Biochemist: The target is the flagellar protein FliT from Alteromonadales: MNQLQAEQKIQSLLLYMAESIEKGNWHKIREADRQLMSLINGIKEASWFTSFEPKLVSLKRDYEKKIQLINAQKEDMSKKMQRHQTDSDGILAYKQLTESIGQ

The starting nanobody, numbered sequentially, is: QVQLQESGGGLVQSGGSLRLSCAASRNLNRFIRTGWYRQAPGNQRELVASIYAAGFIDYVDSVKGRFTISRDIAENTVYLQMNSLNPEDTAVYYCKGIIKRRGIYYYYWGKGTQVTVSS

Co-folded model of the target and the binder:
Amino acid sequence: MNQLQAEQKIQSLLLYMAESIEKGNWHKIREADRQLMSLINGIKEASWFTSFEPKLVSLKRDYEKKIQLINAQKEDMSKKMQRHQTDSDGILAYKQLTESIGQ
Amino acid sequence: QVQLQESGGGLVQSGGSLRLSCAASRNLNRFIRTGWYRQAPGNQRELVASIYAAGFIDYVDSVKGRFTISRDIAENTVYLQMNSLNPEDTAVYYCKGIIKRRGIYYYYWGKGTQVTVSS
Repeated sequence: MNQLQAEQKIQSLLLYMAESIEKGNWHKIREADRQLMSLINGIKEASWFTSFEPKLVSLKRDYEKKIQLINAQKEDMSKKMQRHQTDSDGILAYKQLTESIGQ
Repeated sequence: QVQLQESGGGLVQSGGSLRLSCAASRNLNRFIRTGWYRQAPGNQRELVASIYAAGFIDYVDSVKGRFTISRDIAENTVYLQMNSLNPEDTAVYYCKGIIKRRGIYYYYWGKGTQVTVSS
């Protein structure tokens, strides 16, 4: 794999992640993250990796910001659902819902 | 400049098959994503299938198991094999490509090819 191919695959993974994030598809996000880590590990031995690494650090930072935003939105949604179910007759229903989603 | 040109559309009976081709004027390796969209009269353009440079493939639920997206890098062509066609698949089909260069996304569309499925 050359540097251009690696850059194209990384950018493609990041686009796929961004789209999956917007749709709330946690399975696709996790799969894409695993493949991104596998790709990065596979290219660490490439002769061009040292010159590519600054760009990779920048991409990782942008990705981490997106994940932080998603986690904040997910936590806010969970708190809203918990408060609603507690104020109504929904504590059991909330627990059943979160157990189904948490998989 | 980058150009995408669809071919392979036409009239086919229900249950039939068609294969759409999208020829790119530049190396397909420059695209981080290519795909097919369709637009029926009175509807918005909808995604049908996408193929990512990383190898991920997505389909809209209504075509899963019937349509297959693929690409041939040597021929600079993206394909959509459409099997078990029904009248609801009738639409203009558009090829789309995405290139990311220096942090900017560039979107390219073909002119479209008509697919008509008769009962």

Structural biologist: All structures and binding changes here come from a prediction model's assessment of each interface, not from measurement.

Biochemist: What happens with serine in place of the nanobody's Tyr52, alanine in place of Phe56 and tyrosine in place of Lys100?

Structural biologist: That variant is predicted to bind much more weakly. In the template, Tyr52 in CDR2 lies against FliT's Leu15 and Tyr16 and hydrogen-bonds to its Glu19. Phe56 covers the target's Leu13, Tyr16, Glu31, Ala32 and Gln35, while Lys100 in CDR3 hydrogen-bonds to its Gln11. Losing two rings may cost packing, but the variant has no reliable pose, and no one mutation can be blamed.

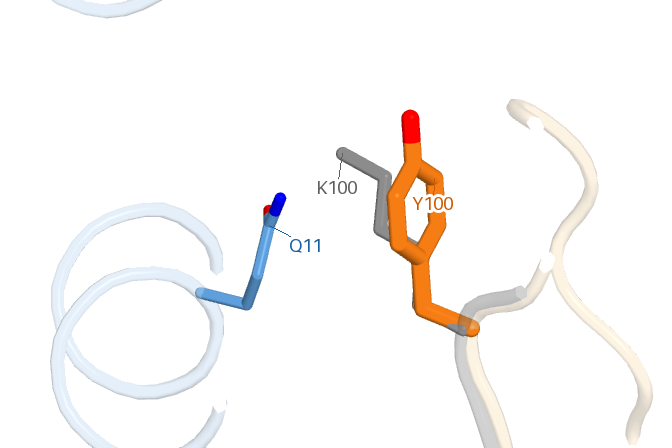
Tyrosine in place of Lys100, overlaid on the template's pose near Gln11, with the old side chain gray, the new one orange and target residues blue. Here and below, any dashes link polar atoms that lie close in one sampled model; the text follows the consensus of the predictions, so the two can differ.

Biochemist: And histidine in place of Ile32, in CDR1?

Structural biologist: Predicted binding is far weaker. Ile32 rests against Ser12 and Leu15 on a FliT helix, with a backbone hydrogen bond to Ser12. Histidine's contacts are uncertain, but a polar ring probably fits this spot poorly.

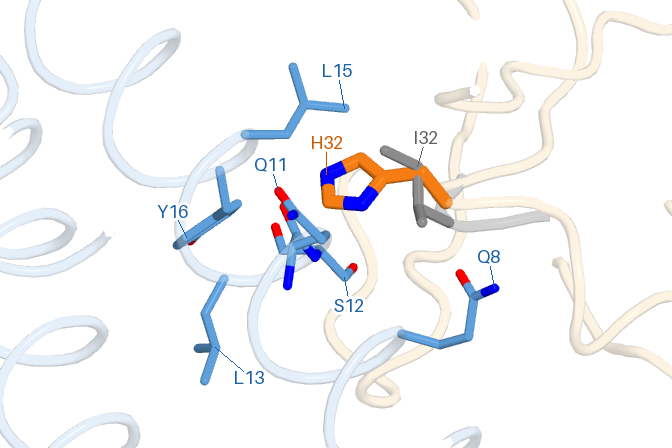
Histidine in place of Ile32, overlaid on the template's pose near FliT's Ser12 and Leu15.

Biochemist: What about something smaller, serine in place of Ile32?

Structural biologist: It too is predicted to bind much more weakly, with no dependable pose. Serine keeps the backbone but offers little nonpolar surface to FliT's Leu15, so the side chain seems to matter.

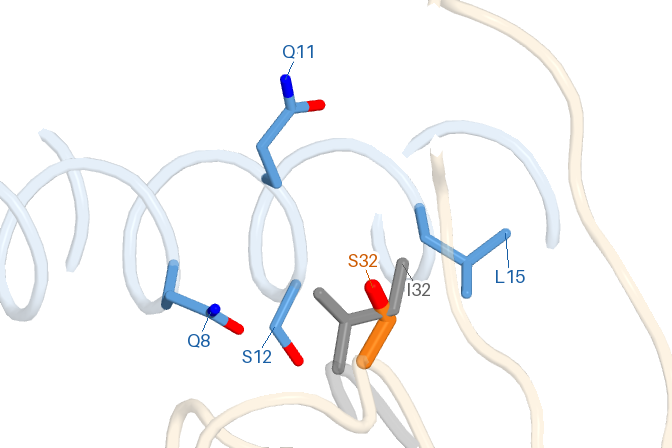
Serine in place of Ile32, with FliT's Gln8, Gln11, Ser12 and Leu15.

Biochemist: Suppose we combine lysine in place of Ile32, asparagine in place of Ala53 and leucine in place of Lys100.

Structural biologist: The model expects far weaker binding and cannot place the nanobody confidently. The template's Ala53 makes a backbone hydrogen bond to FliT's Ser12, so a larger residue might crowd the helix. Lysine also brings charge to a packing position, and leucine's side chain cannot hydrogen-bond to the target's Gln11. Any of these could contribute.

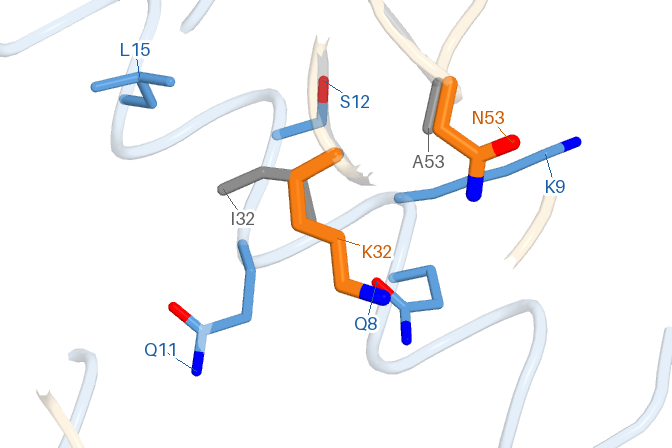
Lysine in place of Ile32 and asparagine in place of Ala53, overlaid on the template's pose near FliT's Gln8, Ser12 and Leu15.

Biochemist: How does alanine in place of Phe56 fare alone?

Structural biologist: It is predicted to bind more weakly. The pose is uncertain, but a methyl group presumably cannot fill the space that the ring occupies among FliT's Leu13, Tyr16 and Gln35.

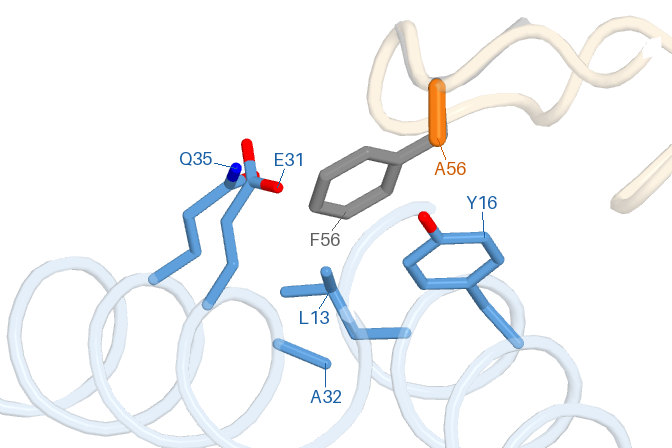
Alanine in place of Phe56, with FliT's Leu13, Tyr16, Glu31, Ala32 and Gln35.

Biochemist: Take leucine in place of Ile32, tyrosine in place of Arg33 and leucine in place of Tyr52.

Structural biologist: Together they are predicted to bind more weakly. All three original residues touch FliT's Leu15, and Arg33 forms a salt bridge with its Glu19. Tyrosine cannot keep that charge pair, though without a trustworthy pose or separate variants the cause stays open.

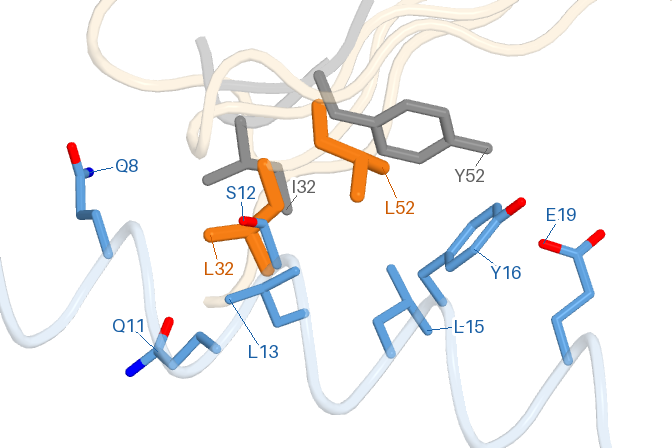
Leucine in place of both Ile32 and Tyr52, near FliT's Ser12, Leu15, Tyr16 and Glu19.

Biochemist: And leucine in place of Arg30, tryptophan in place of Tyr52 and valine in place of Ala53?

Structural biologist: Weaker binding is the prediction. The template's Arg30 only grazes FliT's Gln8, whereas Tyr52 and Ala53 sit close against the helix. Enlarging both might cause crowding, but no clear pose emerges to show it.

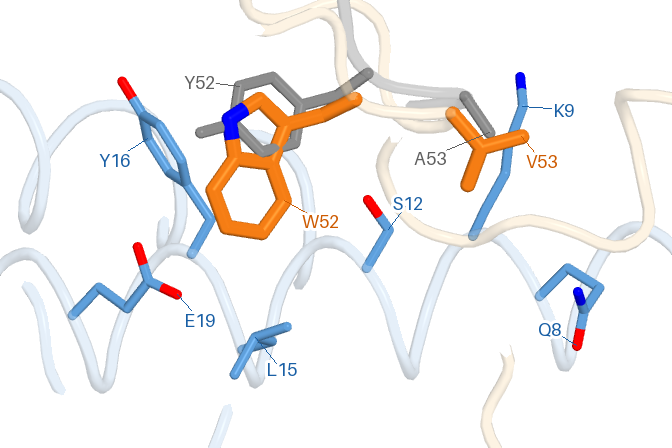
Tryptophan in place of Tyr52 and valine in place of Ala53, near FliT's Ser12, Leu15 and Tyr16.

Biochemist: What does glutamate in place of Tyr52 do?

Structural biologist: It is predicted to bind about as tightly as the template. The contacts with FliT's Leu15 and Glu19 go, but glutamate still leans on Tyr16 and hydrogen-bonds to Ser12. The nanobody's Ala53 also meets the target's Gln8, and its Asp58 hydrogen-bonds to Tyr16, which may compensate. The template keeps tyrosine.

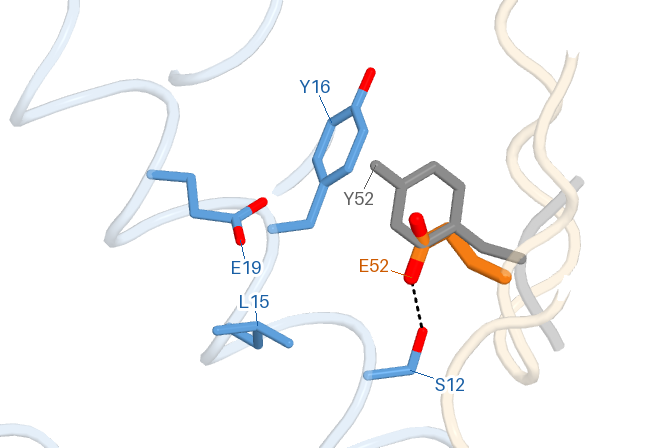
Glutamate in place of Tyr52, with FliT's Ser12, Leu15, Tyr16 and Glu19.

Biochemist: How about asparagine in place of Ile32?

Structural biologist: The variant is predicted to bind much more weakly, and its placement is unresolved. Asparagine is near isoleucine in size, which suggests that a polar amide is a poor partner for FliT's Leu15.

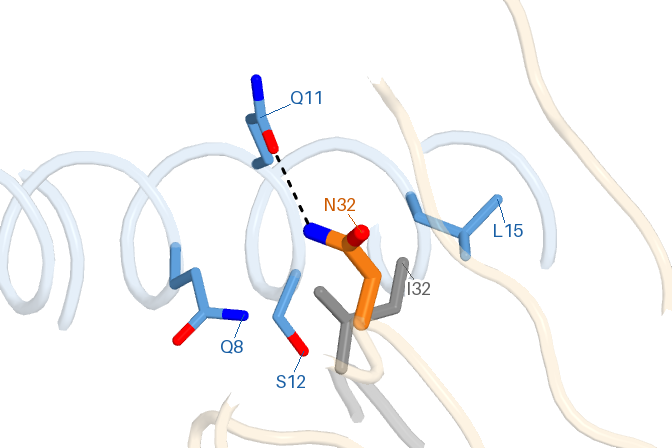
Asparagine in place of Ile32, with FliT's Gln8, Gln11, Ser12 and Leu15.

Biochemist: And isoleucine in place of Arg33?

Structural biologist: Computed binding becomes far weaker. Arginine lays its chain against FliT's Leu15 and pairs its charge with Glu19. No reliable pose remains, but the shorter, neutral isoleucine cannot make that salt bridge, a likely reason.

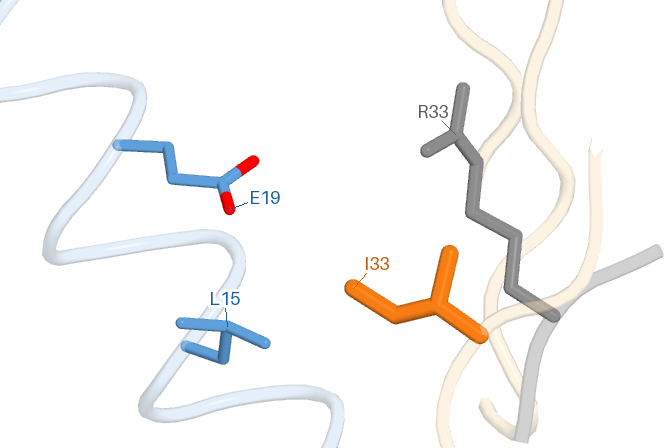
Isoleucine in place of Arg33, with FliT's Leu15 and Glu19.

Biochemist: What of tyrosine in place of Ile32?

Structural biologist: It is predicted to bind far more weakly. The new contacts are unclear, but the large ring may be too bulky for isoleucine's place against FliT's Ser12 and Leu15.

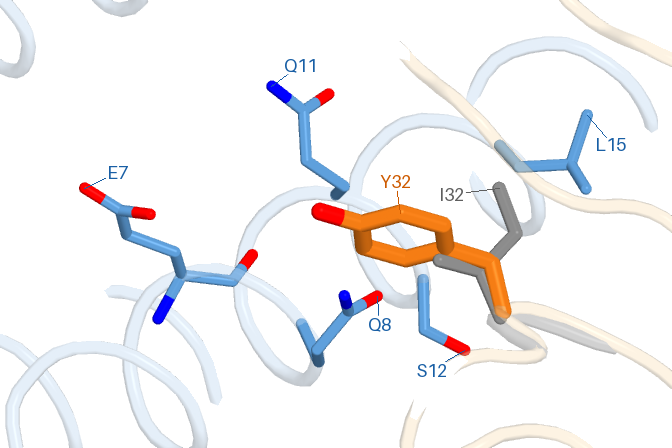
Tyrosine in place of Ile32, overlaid on the template's pose near FliT's Gln11, Ser12 and Leu15.

Biochemist: Does glutamate in place of Asp58, in CDR2, change anything?

Structural biologist: Predicted binding is essentially unchanged. Both acids form a salt bridge with FliT's Lys28. The longer one adds packing against the target's Tyr16 but approaches its negative Glu19, and these effects may cancel. Aspartate stays.

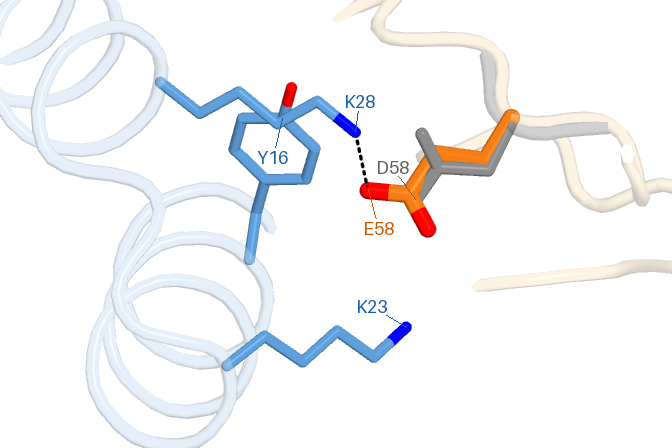
Glutamate in place of Asp58, with the old binder overlaid on the new pose near FliT's Tyr16, Lys23 and Lys28.

Biochemist: What about serine in place of Lys100?

Structural biologist: This variant is predicted to bind more tightly and becomes the template. Serine gives up lysine's packing against FliT's Gln11 but keeps a hydrogen bond to it. The nanobody's Ile32 now reaches Gln11, and its Tyr105 meets the target's Lys66. Perhaps the short, neutral side chain lets its neighbors settle closer.

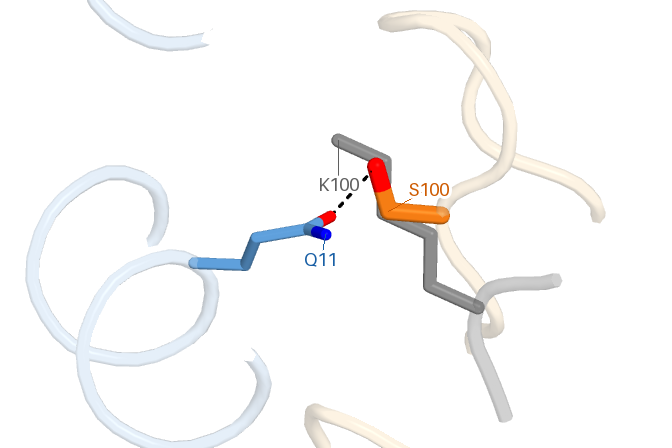
Serine in place of Lys100, with FliT's Gln11.

Biochemist: On that template, what does threonine in place of Ile32 do?

Structural biologist: It is predicted to bind more weakly. Threonine still touches FliT's Gln11 and Ser12 and gains a hydrogen bond to Gln8, but loses Leu15. The backbone bonds from nanobody positions 32 and 53 to Ser12 also disappear. Branching like isoleucine's apparently falls short without its nonpolar reach.

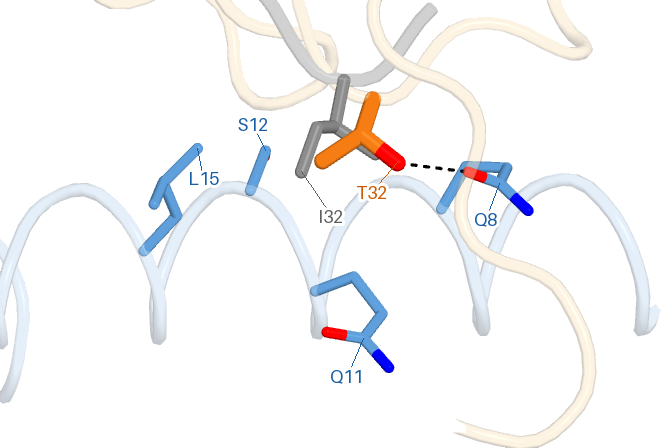
Threonine in place of Ile32, with FliT's Gln8, Gln11, Ser12 and Leu15.

Biochemist: And phenylalanine in place of Tyr52?

Structural biologist: The prediction shows no real change, so tyrosine stays. The ring still lies against FliT's Leu15 and Tyr16, and the nanobody's Ser100 gains packing with the target's Gln11. As with glutamate here, the hydrogen bond to Glu19 seems dispensable.

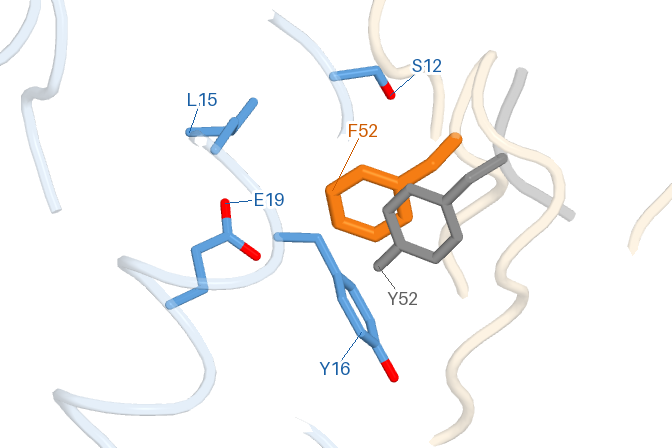
Phenylalanine in place of Tyr52, with FliT's Ser12, Leu15, Tyr16 and Glu19.

Biochemist: Consider asparagine in place of Ile32, isoleucine in place of Phe56 and histidine in place of Asp58.

Structural biologist: That combination is predicted to bind much more weakly, with no settled pose. Asparagine alone did similar damage on the earlier template and could be enough. Histidine also removes the negative partner of FliT's Lys28.

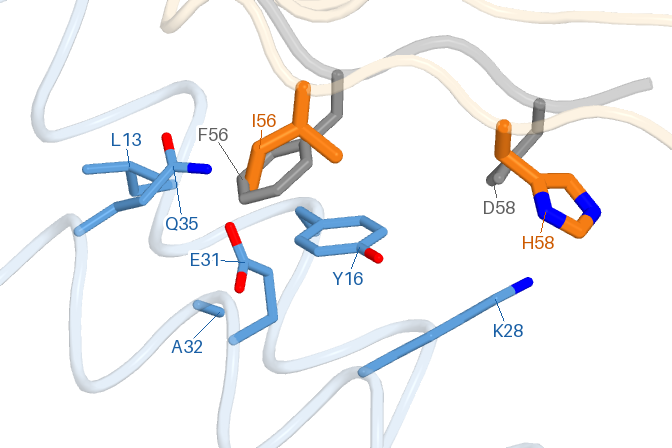
Isoleucine in place of Phe56 and histidine in place of Asp58, near FliT's Leu13, Tyr16, Lys28 and Gln35.

Biochemist: Then what about isoleucine in place of Phe56 by itself?

Structural biologist: It is predicted to bind more tightly, and joins Ser100 in the template. Isoleucine keeps contact with FliT's Leu13, Tyr16 and Gln35 while releasing Glu31 and Ala32. The nanobody's Ile32 and Ala53 lose their backbone bonds to the target's Ser12, but its Asn29 and Arg30 gain backbone bonds to Gln8, which Ile32 now touches too. Isoleucine may allow a better seating while retaining packing that alanine cannot supply.

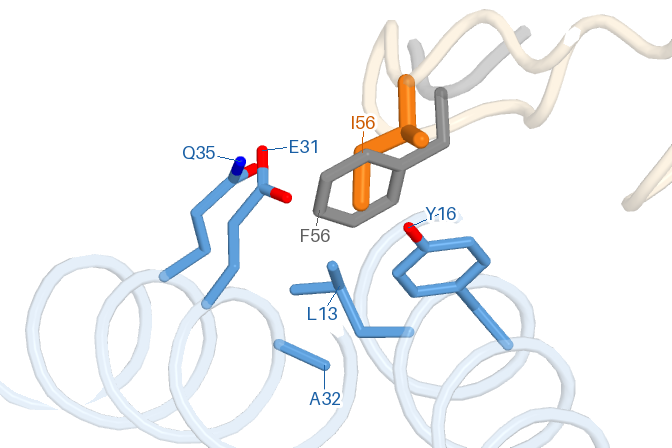
Isoleucine in place of Phe56, with FliT's Leu13, Tyr16, Glu31, Ala32 and Gln35.

Biochemist: How does aspartate in place of Ala54, in CDR2, fare?

Structural biologist: The model expects far weaker binding. Ala54 tucks against FliT's Lys9 and Leu13, with a backbone hydrogen bond to Ser12. The variant's pose is uncertain, but the spot may be too tight and nonpolar for a carboxylate, despite the nearby lysine.

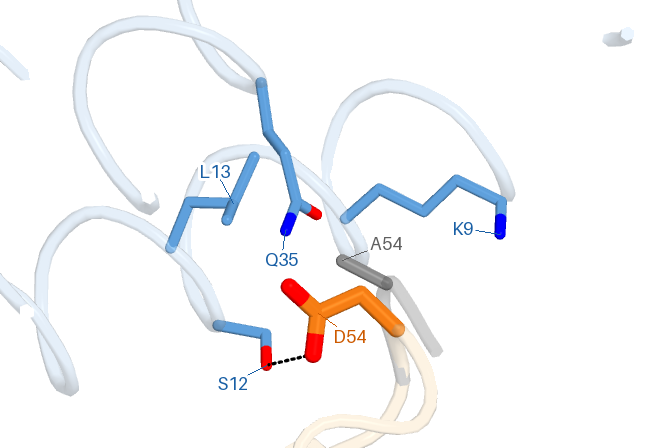
Aspartate in place of Ala54, with FliT's Lys9, Ser12, Leu13 and Gln35.

Biochemist: And phenylalanine in place of Asn29, threonine in place of Ile57 and leucine in place of Ile98?

Structural biologist: The variant is predicted to bind more tightly, and all three are kept. Phe29 in CDR1 retains the backbone bond to FliT's Gln8 and adds packing against Gln5. Position 57 has no steady target contact either way, and Leu98 in CDR3 only brushes the target's Leu15, which isoleucine rested against. The ring's new contact is a plausible contributor, but no variant isolates it.

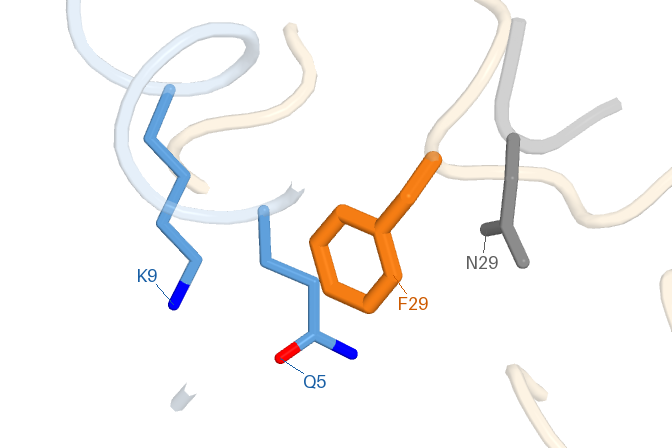
Phenylalanine in place of Asn29, with FliT's Gln5 and Lys9.

Biochemist: Which design is best overall?

Structural biologist: That one, carrying Phe29, Ile56, Thr57, Leu98 and Ser100. It has a confidently modeled interface and is predicted to bind much more tightly than the starting nanobody: QVQLQESGGGLVQSGGSLRLSCAASRNLFRFIRTGWYRQAPGNQRELVASIYAAGITDYVDSVKGRFTISRDIAENTVYLQMNSLNPEDTAVYYCKGLISRRGIYYYYWGKGTQVTVSS

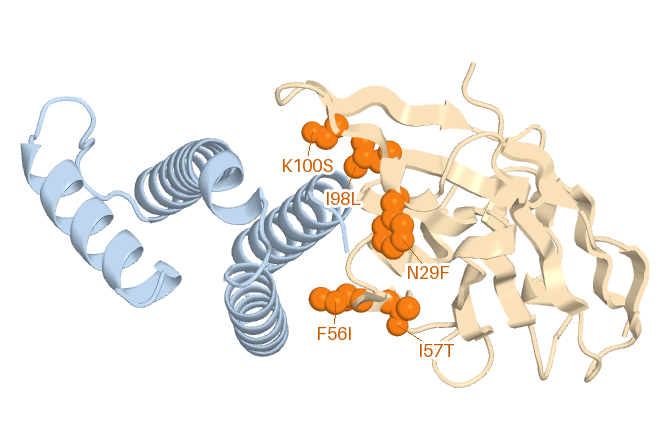
The whole final complex, with FliT pale blue, the nanobody pale orange and the side chains that differ from the start as orange spheres.

Biochemist: So what does FliT want from a binder?

Structural biologist: The predictions favor nonpolar packing along its helix from Gln5 to Glu19, flanked by charge pairs. On the nanobody, that means isoleucine at 32 against the target's Leu15, alanine at 54 and a medium-sized hydrophobic residue at 56 against Leu13, arginine at 33 for Glu19, and an acid at 58 for Lys28. Serine at 100 suits FliT's Gln11, the CDR1 backbone engages its Gln8, and a ring at 29 may help. Position 52 tolerates tyrosine, phenylalanine or glutamate. The predictions disfavor polar or aromatic residues at 32, losing the arginine at 33, aspartate at 54 and shrinking 56 to alanine.